# Reading a Binder Interface Through Its Mutations: A YwqK Family Antitoxin

The target is the toxin-antitoxin system YwqK family antitoxin from *Helicobacter trogontum*.

Target sequence: MRNLTKLICGAFILYTTSYADGLKECKGKEDKIKGCIEIRYNEEDLGEGTIVKERYEAPYKNGVKEGIERKYSGYDGGEYLSAETPYKNGKKEGIEKQYHPDESLFIESLYTNDKREGITKFYYENGNLWRELPFKDDELNGVLIEYYENENLQKETPLKNGKIEGIAKEYHKNGNLLAETLYKNNEKESIAKIYRENGSLTASITYQNDKAIEGKCSNGKALTRAHLHNIENNGGSIDEICN

Starting binder design: MVKKLPVFEMMQIALKEFDFGDDFGGPFGKLTKEERKEYYRIAIELKELLMKGASDEELEEVVKKAEEFLKRVQ

The predicted pose of the binder on its target:
Amino acid sequence: MRNLTKLICGAFILYTTSYADGLKECKGKEDKIKGCIEIRYNEEDLGEGTIVKERYEAPYKNGVKEGIERKYSGYDGGEYLSAETPYKNGKKEGIEKQYHPDESLFIESLYTNDKREGITKFYYENGNLWRELPFKDDELNGVLIEYYENENLQKETPLKNGKIEGIAKEYHKNGNLLAETLYKNNEKESIAKIYRENGSLTASITYQNDKAIEGKCSNGKALTRAHLHNIENNGGSIDEICN
Amino acid sequence: MVKKLPVFEMMQIALKEFDFGDDFGGPFGKLTKEERKEYYRIAIELKELLMKGASDEELEEVVKKAEEFLKRVQ
């Protein structure tokens, strides 16, 4: 009964699982019914010293993928685990994970019966959350959230049936509100308010059917059509105009 | 100039379609050797831009390449 892993519970469990690894490489259809791992290699020379190398480890049972498929991607003479995809009865089921080259998490996608469901999360290389994409039946539905690398909110976009519906909000890096914009069926409507980093109002822009029809600086100065055109299309600075 | 959906939704569709199958028999069917090279170049560019946190404008260009490629091979 003397067993090192009984004293180091996690290590014993992992080692026993590795020792009890009964899955062999697939050699034919009968193996895919009984249970096996299919290993595939892809290699492509793109020229200019760039060689793509990929290795897949796909578990099969009952003739279909069953369990976690692992993808390893290679470049610069090495490889890293780039994706883990869960399959049940030949279909994606559970959380798919994709990784940065340093093995930190890049994307988490929740699947049910081959369709994205719930929140898909993207991560910066520093491990901070970057984006949250709300899916229902493979379609964006809910509030899409974006973050700055410093973890502060950057943008909130309300989506209904794949269209922007409601108040979209943007934030400065310091966490203060930058803008509020009402959308109806993907089109900007009504008054959008734009704020400085210190929280003070800079300007208001009135929209009708996605077009800016008038605008006003907080100091009372009216925005011209040329000002509005430059703000919307050419990166014009509201601060420079409204001072 | 109005986009129906944000570029990142187009990006997600392109990433889903740019998966390497066993013999390229997934959603793309069988690719020629030149088509496989083009696929890999697009996939690498897209992944690198996503990993660097590229802007929507930067991503839109590569997503457009991906969509045009998919139309040619399907």

Everything below is computed: the structures are predictions, and each ranking comes from a structure prediction model's own score of the interface, not from a laboratory assay.

## The end of helix 2, helix 1 and the start of helix 3

The first variant carried M51E, near the end of the binder's helix 2. It ranked lower than the starting design and was set aside. M51 had rested against the target's H100, P101 and F106. With glutamate there, the model reached no confident placement, so the new contacts cannot be read. A likely reason is that a negative charge gains little from a largely nonpolar, aromatic patch.

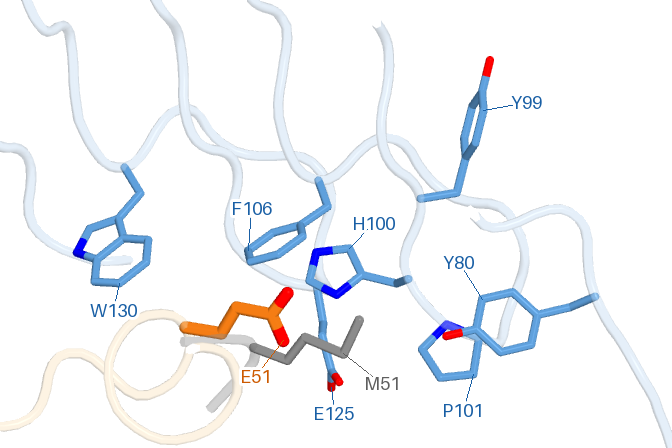
M51E laid onto the earlier pose, with the old side chain gray, the new one orange, and target residues including H100, P101 and F106 in blue. In every panel, a dashed line is a polar contact in that particular model; a bond that most other predictions lack is treated as absent in the text.

Next came Q12P, in the binder's helix 1. The modelled interface deteriorated, and Q12 stayed. This glutamine had made only slight contact with the target's R116 and F135, so little was at stake in the side chain itself. Proline, however, disrupts helices when placed inside them, which probably matters more here. The variant's own pose was too uncertain to show what happened.

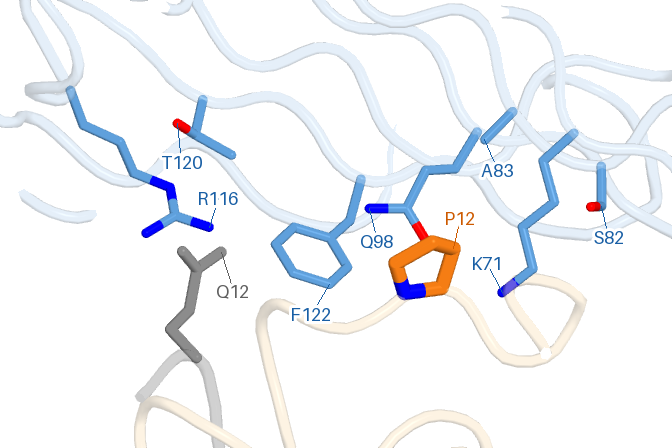
Q12P laid onto the earlier pose, near target residues R116, F122 and Q98.

The third variant combined E9A in helix 1 with D56Y in helix 3. It too ranked lower, leaving the starting design as the best. E9 had no steady contact with the target, whereas D56 formed a salt bridge with the target's R131. Tyrosine has no negative charge to keep that bridge, a plausible source of the loss. Still, the mutations were made together and the pose was unreliable, so the blame cannot be divided.

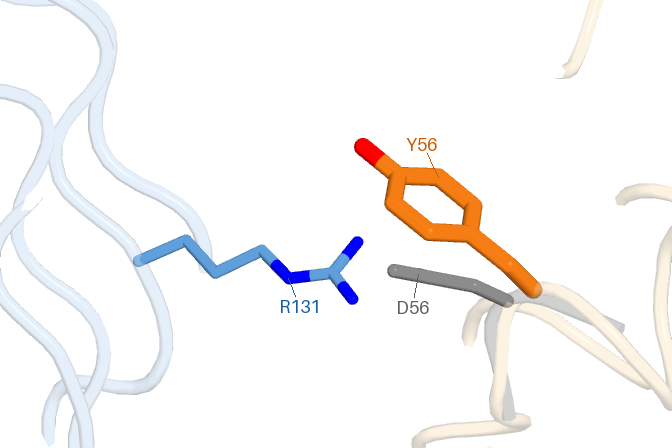
D56Y laid onto the earlier pose, facing the target's R131.

## Helix 1 and the loop after it

F8H, in helix 1, was then joined with F24L, in the loop that follows. Predicted affinity increased by a large margin, and both mutations were carried forward. F8 had packed on the target's L140. H8 instead packed on L159 and I164, and its side chain hydrogen-bonded to the backbone of G162. L24 gained packing on the target's E54, where F24 had held no steady contact. Elsewhere, the binder's D19 formed a salt bridge with R116, and D22 formed one with K92. Histidine can both pack and hydrogen-bond, which may suit this mixed site, but the pair was never separated.

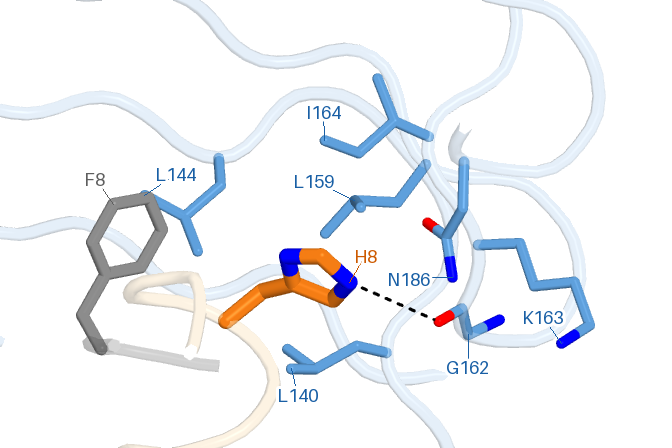
F8H with the old binder laid onto the new pose, near target residues L159, G162 and I164.

L15Q + I44V, in helices 1 and 2, followed on that improved background. The modelled interface deteriorated severely, and neither mutation was kept. L15 had packed on the target's R116, F122 and F135, while its backbone hydrogen-bonded to R116. I44 had only grazed L46 and V52. Glutamine's polar side chain is probably a poor replacement for leucine beside two phenylalanines. That is an inference, since the new pose was not confident and I44V may have contributed.

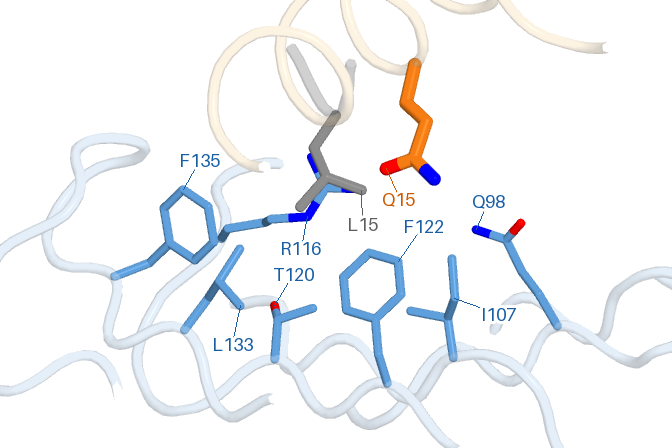
L15Q laid onto the earlier pose, among target residues R116, F122 and F135.

## The target-facing side of helix 2

M51Y returned to the end of helix 2. This variant ranked lower, so M51 remained in the best design so far. On paper the tyrosine looked well placed: it kept the packing on the target's H100, P101 and F106, and added hydrogen bonds to Y80 and to the backbone of Y99. Against that, the binder's K47 lost its hydrogen bond to Y80, and L24 lost its packing on E54. Those losses may have offset the gains, but the contacts alone do not settle it.

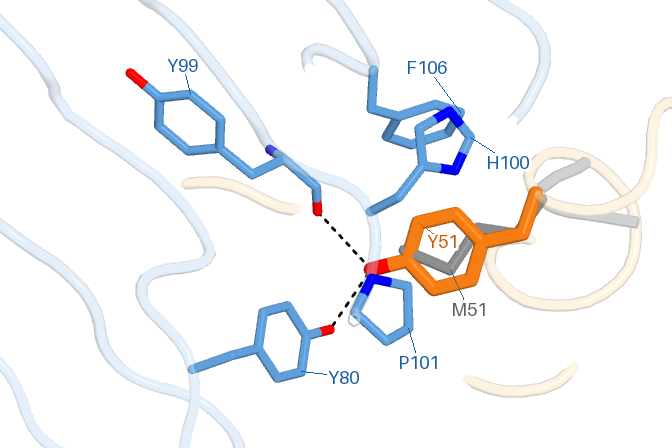
M51Y beside target residues Y80, Y99, H100, P101 and F106.

Earlier along the same helix, R36M was paired with K37W. Predicted affinity decreased sharply, and the pair was dropped. R36 had formed a salt bridge with the target's E44, and K37 had packed on L46. Methionine cannot replace arginine's positive charge, which may explain part of the fall. The tryptophan's share is unknown, because the mutations came together and no trustworthy pose emerged.

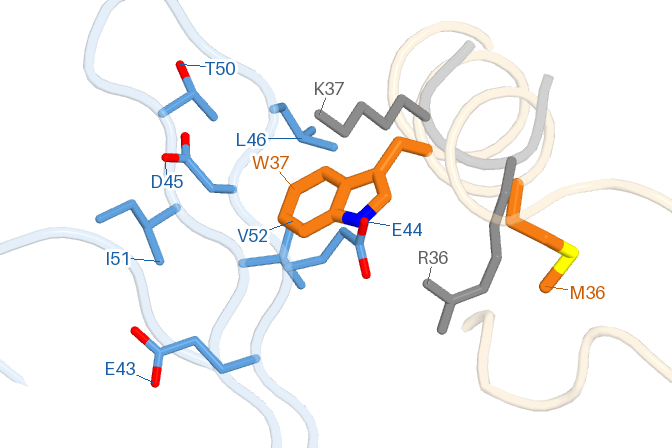
K37W and R36M laid onto the earlier pose, near target residues E44, D45 and L46.

## The turn between helices 2 and 3

G53A changed the loop between helices 2 and 3. The variant ranked higher, and A53 joined the best design so far. G53 had only brushed the target's W130, whereas A53 packed on both Y124 and W130. The added methyl group offers a little more nonpolar surface to these two aromatic residues, which is probably why it helped.

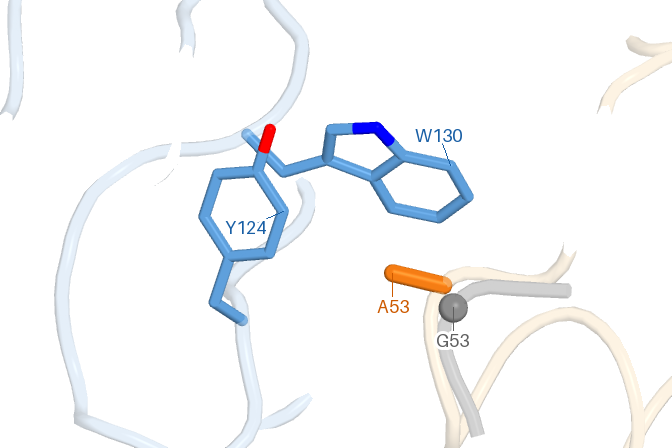
G53A beside target residues Y124 and W130.

L59V, in helix 3, trimmed a side chain. The modelled interface deteriorated, and L59 was retained. The leucine had made a faint contact with the target's R131, and the shorter valine made no steady one. The binder's M11 also stopped packing on the target's F122. The smaller side chain may reach less well, though such a slight original contact explains only so much.

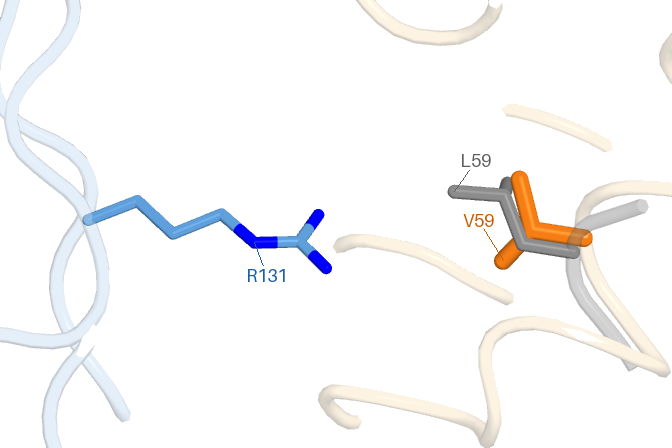
L59V near the target's R131.

K52F sat at the end of helix 2, just before the loop. It ranked far lower and was rejected. K52 had no steady contact with the target, so no lost contact accounts for the result, and the phenylalanine's placement was uncertain. One possibility is that the lysine's positive charge is useful near the target's acidic E125.

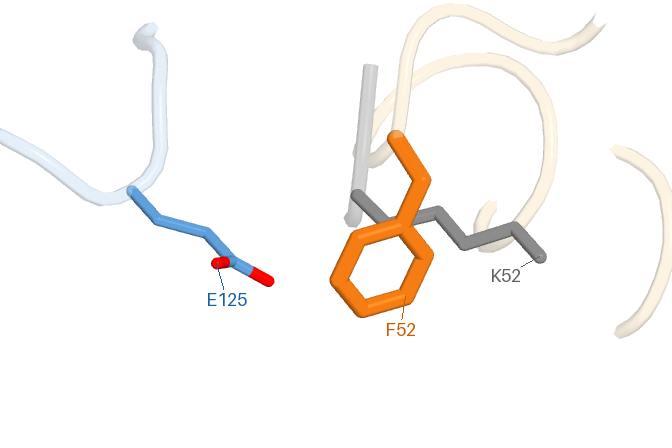
K52F laid onto the earlier pose, near the target's E125.

K52Y tested another aromatic residue at the same position. Predicted affinity again decreased by a large margin, and K52 stayed. This time the pose could be read: Y52 packed on the target's E125, yet the binder's D19 lost its hydrogen bond to Y111 and D22 lost its salt bridge with K92. As with phenylalanine, the lysine's charge was gone, and packing against E125 did not appear to compensate.

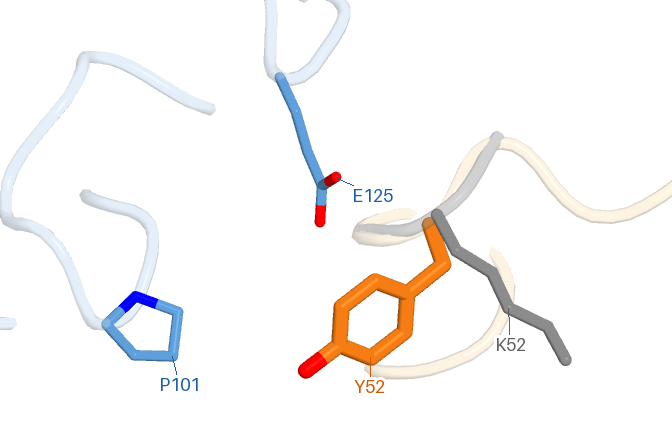
K52Y beside target residues P101 and E125.

A54F placed a large ring in the loop. The modelled interface deteriorated severely, so A54 was kept. The alanine had barely met the target's W130. Phenylalanine is much bulkier and may not fit this tight turn, but with no confident pose that remains a guess.

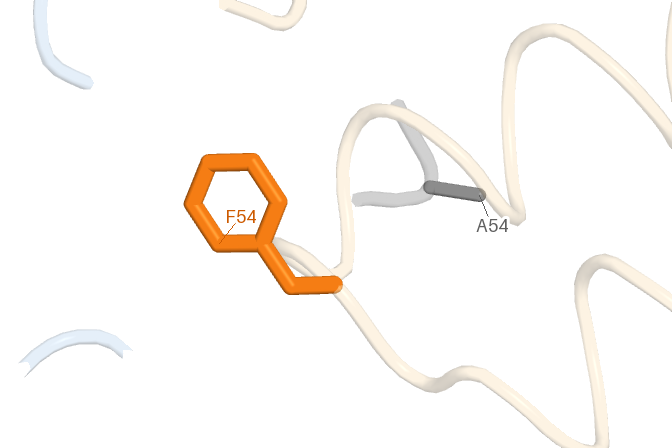
A54F laid onto the earlier pose, with no target residue close enough to be drawn.

## The charged and nonpolar contacts of helix 2

M51R brought a positive charge to position 51. It ranked far lower, and the methionine stayed in place. M51 was still packing on the target's H100, P101 and F106, while the arginine had no reliable placement. Together with M51E, this suggests that a full charge of either sign suits the patch poorly.

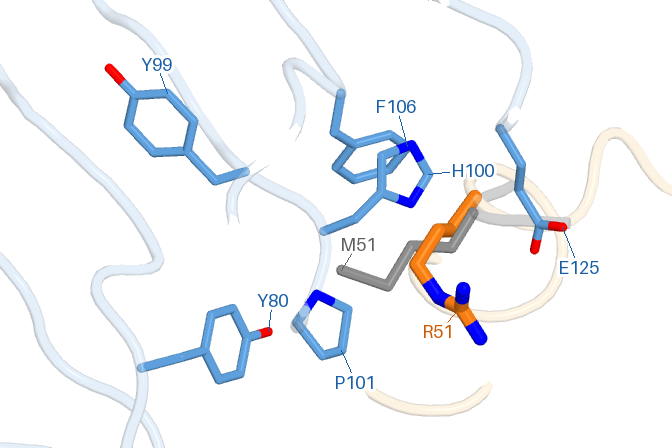
M51R laid onto the earlier pose, near target residues H100, P101 and F106.

R36L tested position 36 by itself. Predicted affinity decreased greatly, and the best design so far kept its arginine. R36 had hydrogen-bonded to the target's N42 and formed a salt bridge with E44. Leucine can do neither, which probably accounts for much of the drop, even though its modelled pose was not dependable. R36M, tried earlier alongside K37W, had removed the same charge.

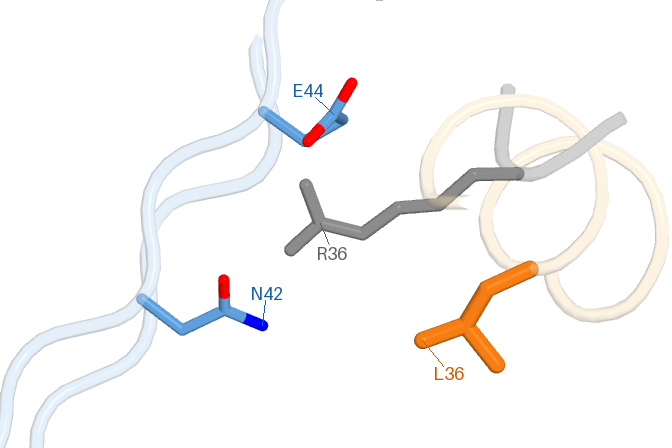
R36L laid onto the earlier pose, near target residues N42 and E44.

## The middle of helix 1

L15F swapped one nonpolar residue for a larger one. The variant ranked far lower, and L15 was restored. Locally nothing was lost: F15 kept the packing on the target's R116, F122 and F135, kept the backbone hydrogen bond to R116, and added packing on I107. Farther along the helix, however, H8 lost its hydrogen bond to the backbone of G162, and E9 lost one to N186. The bulkier ring may have shifted helix 1 slightly.

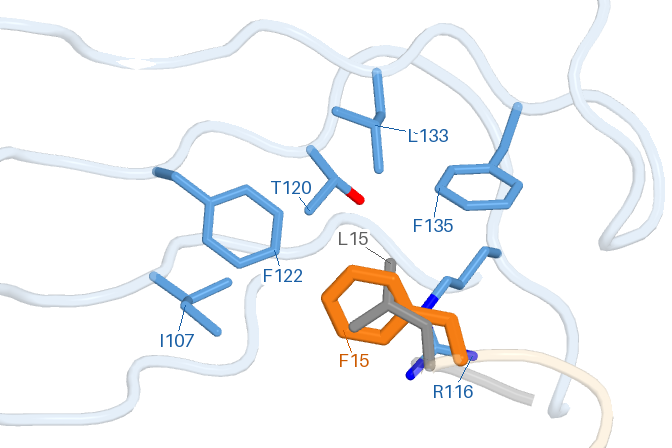
L15F among target residues I107, R116, F122 and F135.

F20I came near the end of helix 1. The modelled interface deteriorated severely, and F20 was kept. Its recorded contact was a hydrogen bond from its backbone to the target's K71, which isoleucine could in principle also make. The contacts therefore do not explain the result, and the new pose was too uncertain to help.

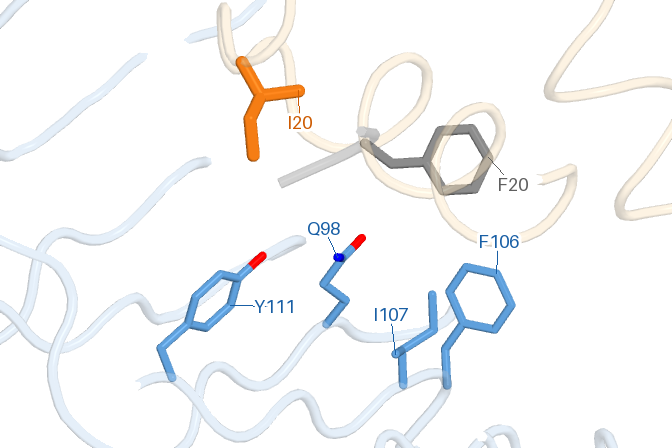
F20I laid onto the earlier pose, near target residues F106, I107 and Y111.

## Position 51 beside residue 53

M51Y was made again, now in a binder carrying A53 rather than G53. This time predicted affinity increased, and Y51 was carried forward. The tyrosine packed on the target's H100, P101 and F106 and hydrogen-bonded to Y80. Elsewhere, the binder's V7 packed on R131, H8 on L140 and M11 on W130, while K3 lost a salt bridge with D210. Tyrosine can combine aromatic packing with a hydrogen bond, but it did so in the earlier attempt as well. The different background presumably matters, though the contacts do not show how.

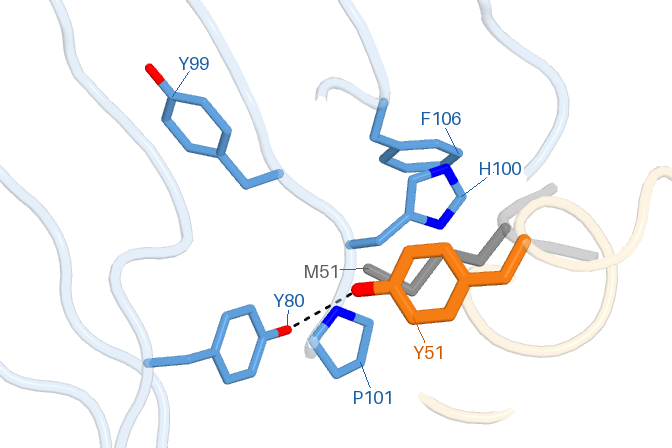
M51Y beside target residues Y80, Y99, H100, P101 and F106.

The overall best design carried F8H, F24L, M51Y and G53A, and ranked far higher than the starting design.

Final binder design: MVKKLPVHEMMQIALKEFDFGDDLGGPFGKLTKEERKEYYRIAIELKELLYKAASDEELEEVVKKAEEFLKRVQ

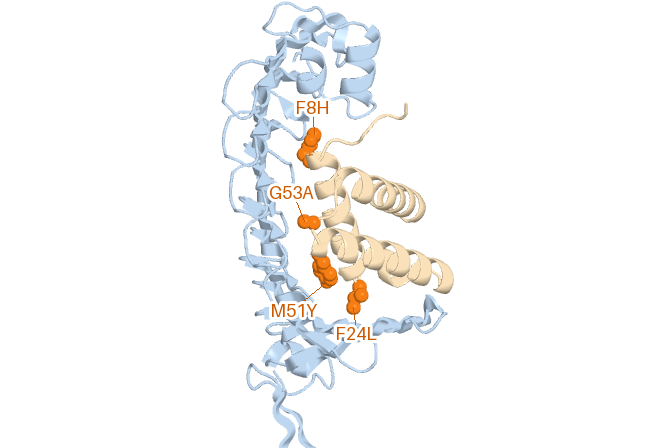
The whole final complex, with the target pale blue, the binder pale orange, and the side chains that differ from the start shown as orange spheres.

## What this target wants from a binder

The predictions favor a nonpolar side chain of leucine's size at position 15, against the target's R116, F122 and F135. Phenylalanine there ranked far lower, as did glutamine, though the latter was tested alongside I44V. At position 8, histidine is favored for its packing on L140, L159 and I164 and its hydrogen bond to the backbone of G162, but its benefit was never separated from that of L24.

On helix 2, position 36 calls for arginine, whose positive charge meets the target's E44. Position 51 faces H100, P101 and F106 and favors an uncharged side chain that can pack. Tyrosine, which also reaches Y80, ranked above methionine only once A53 was present. Position 52 favors lysine over either aromatic residue tried, for reasons that remain unclear.

In the turn, small residues are preferred: alanine at 53, against Y124 and W130, and alanine rather than phenylalanine at 54. An acidic residue at 56 can pair with R131, although its loss was tested only together with E9A.

The predictions advise against charge at position 51, proline within helix 1, and extra bulk at positions 15 and 54. They also show that a mutation's value can depend on its neighbors, so one that fails in one background may merit another try after the design changes.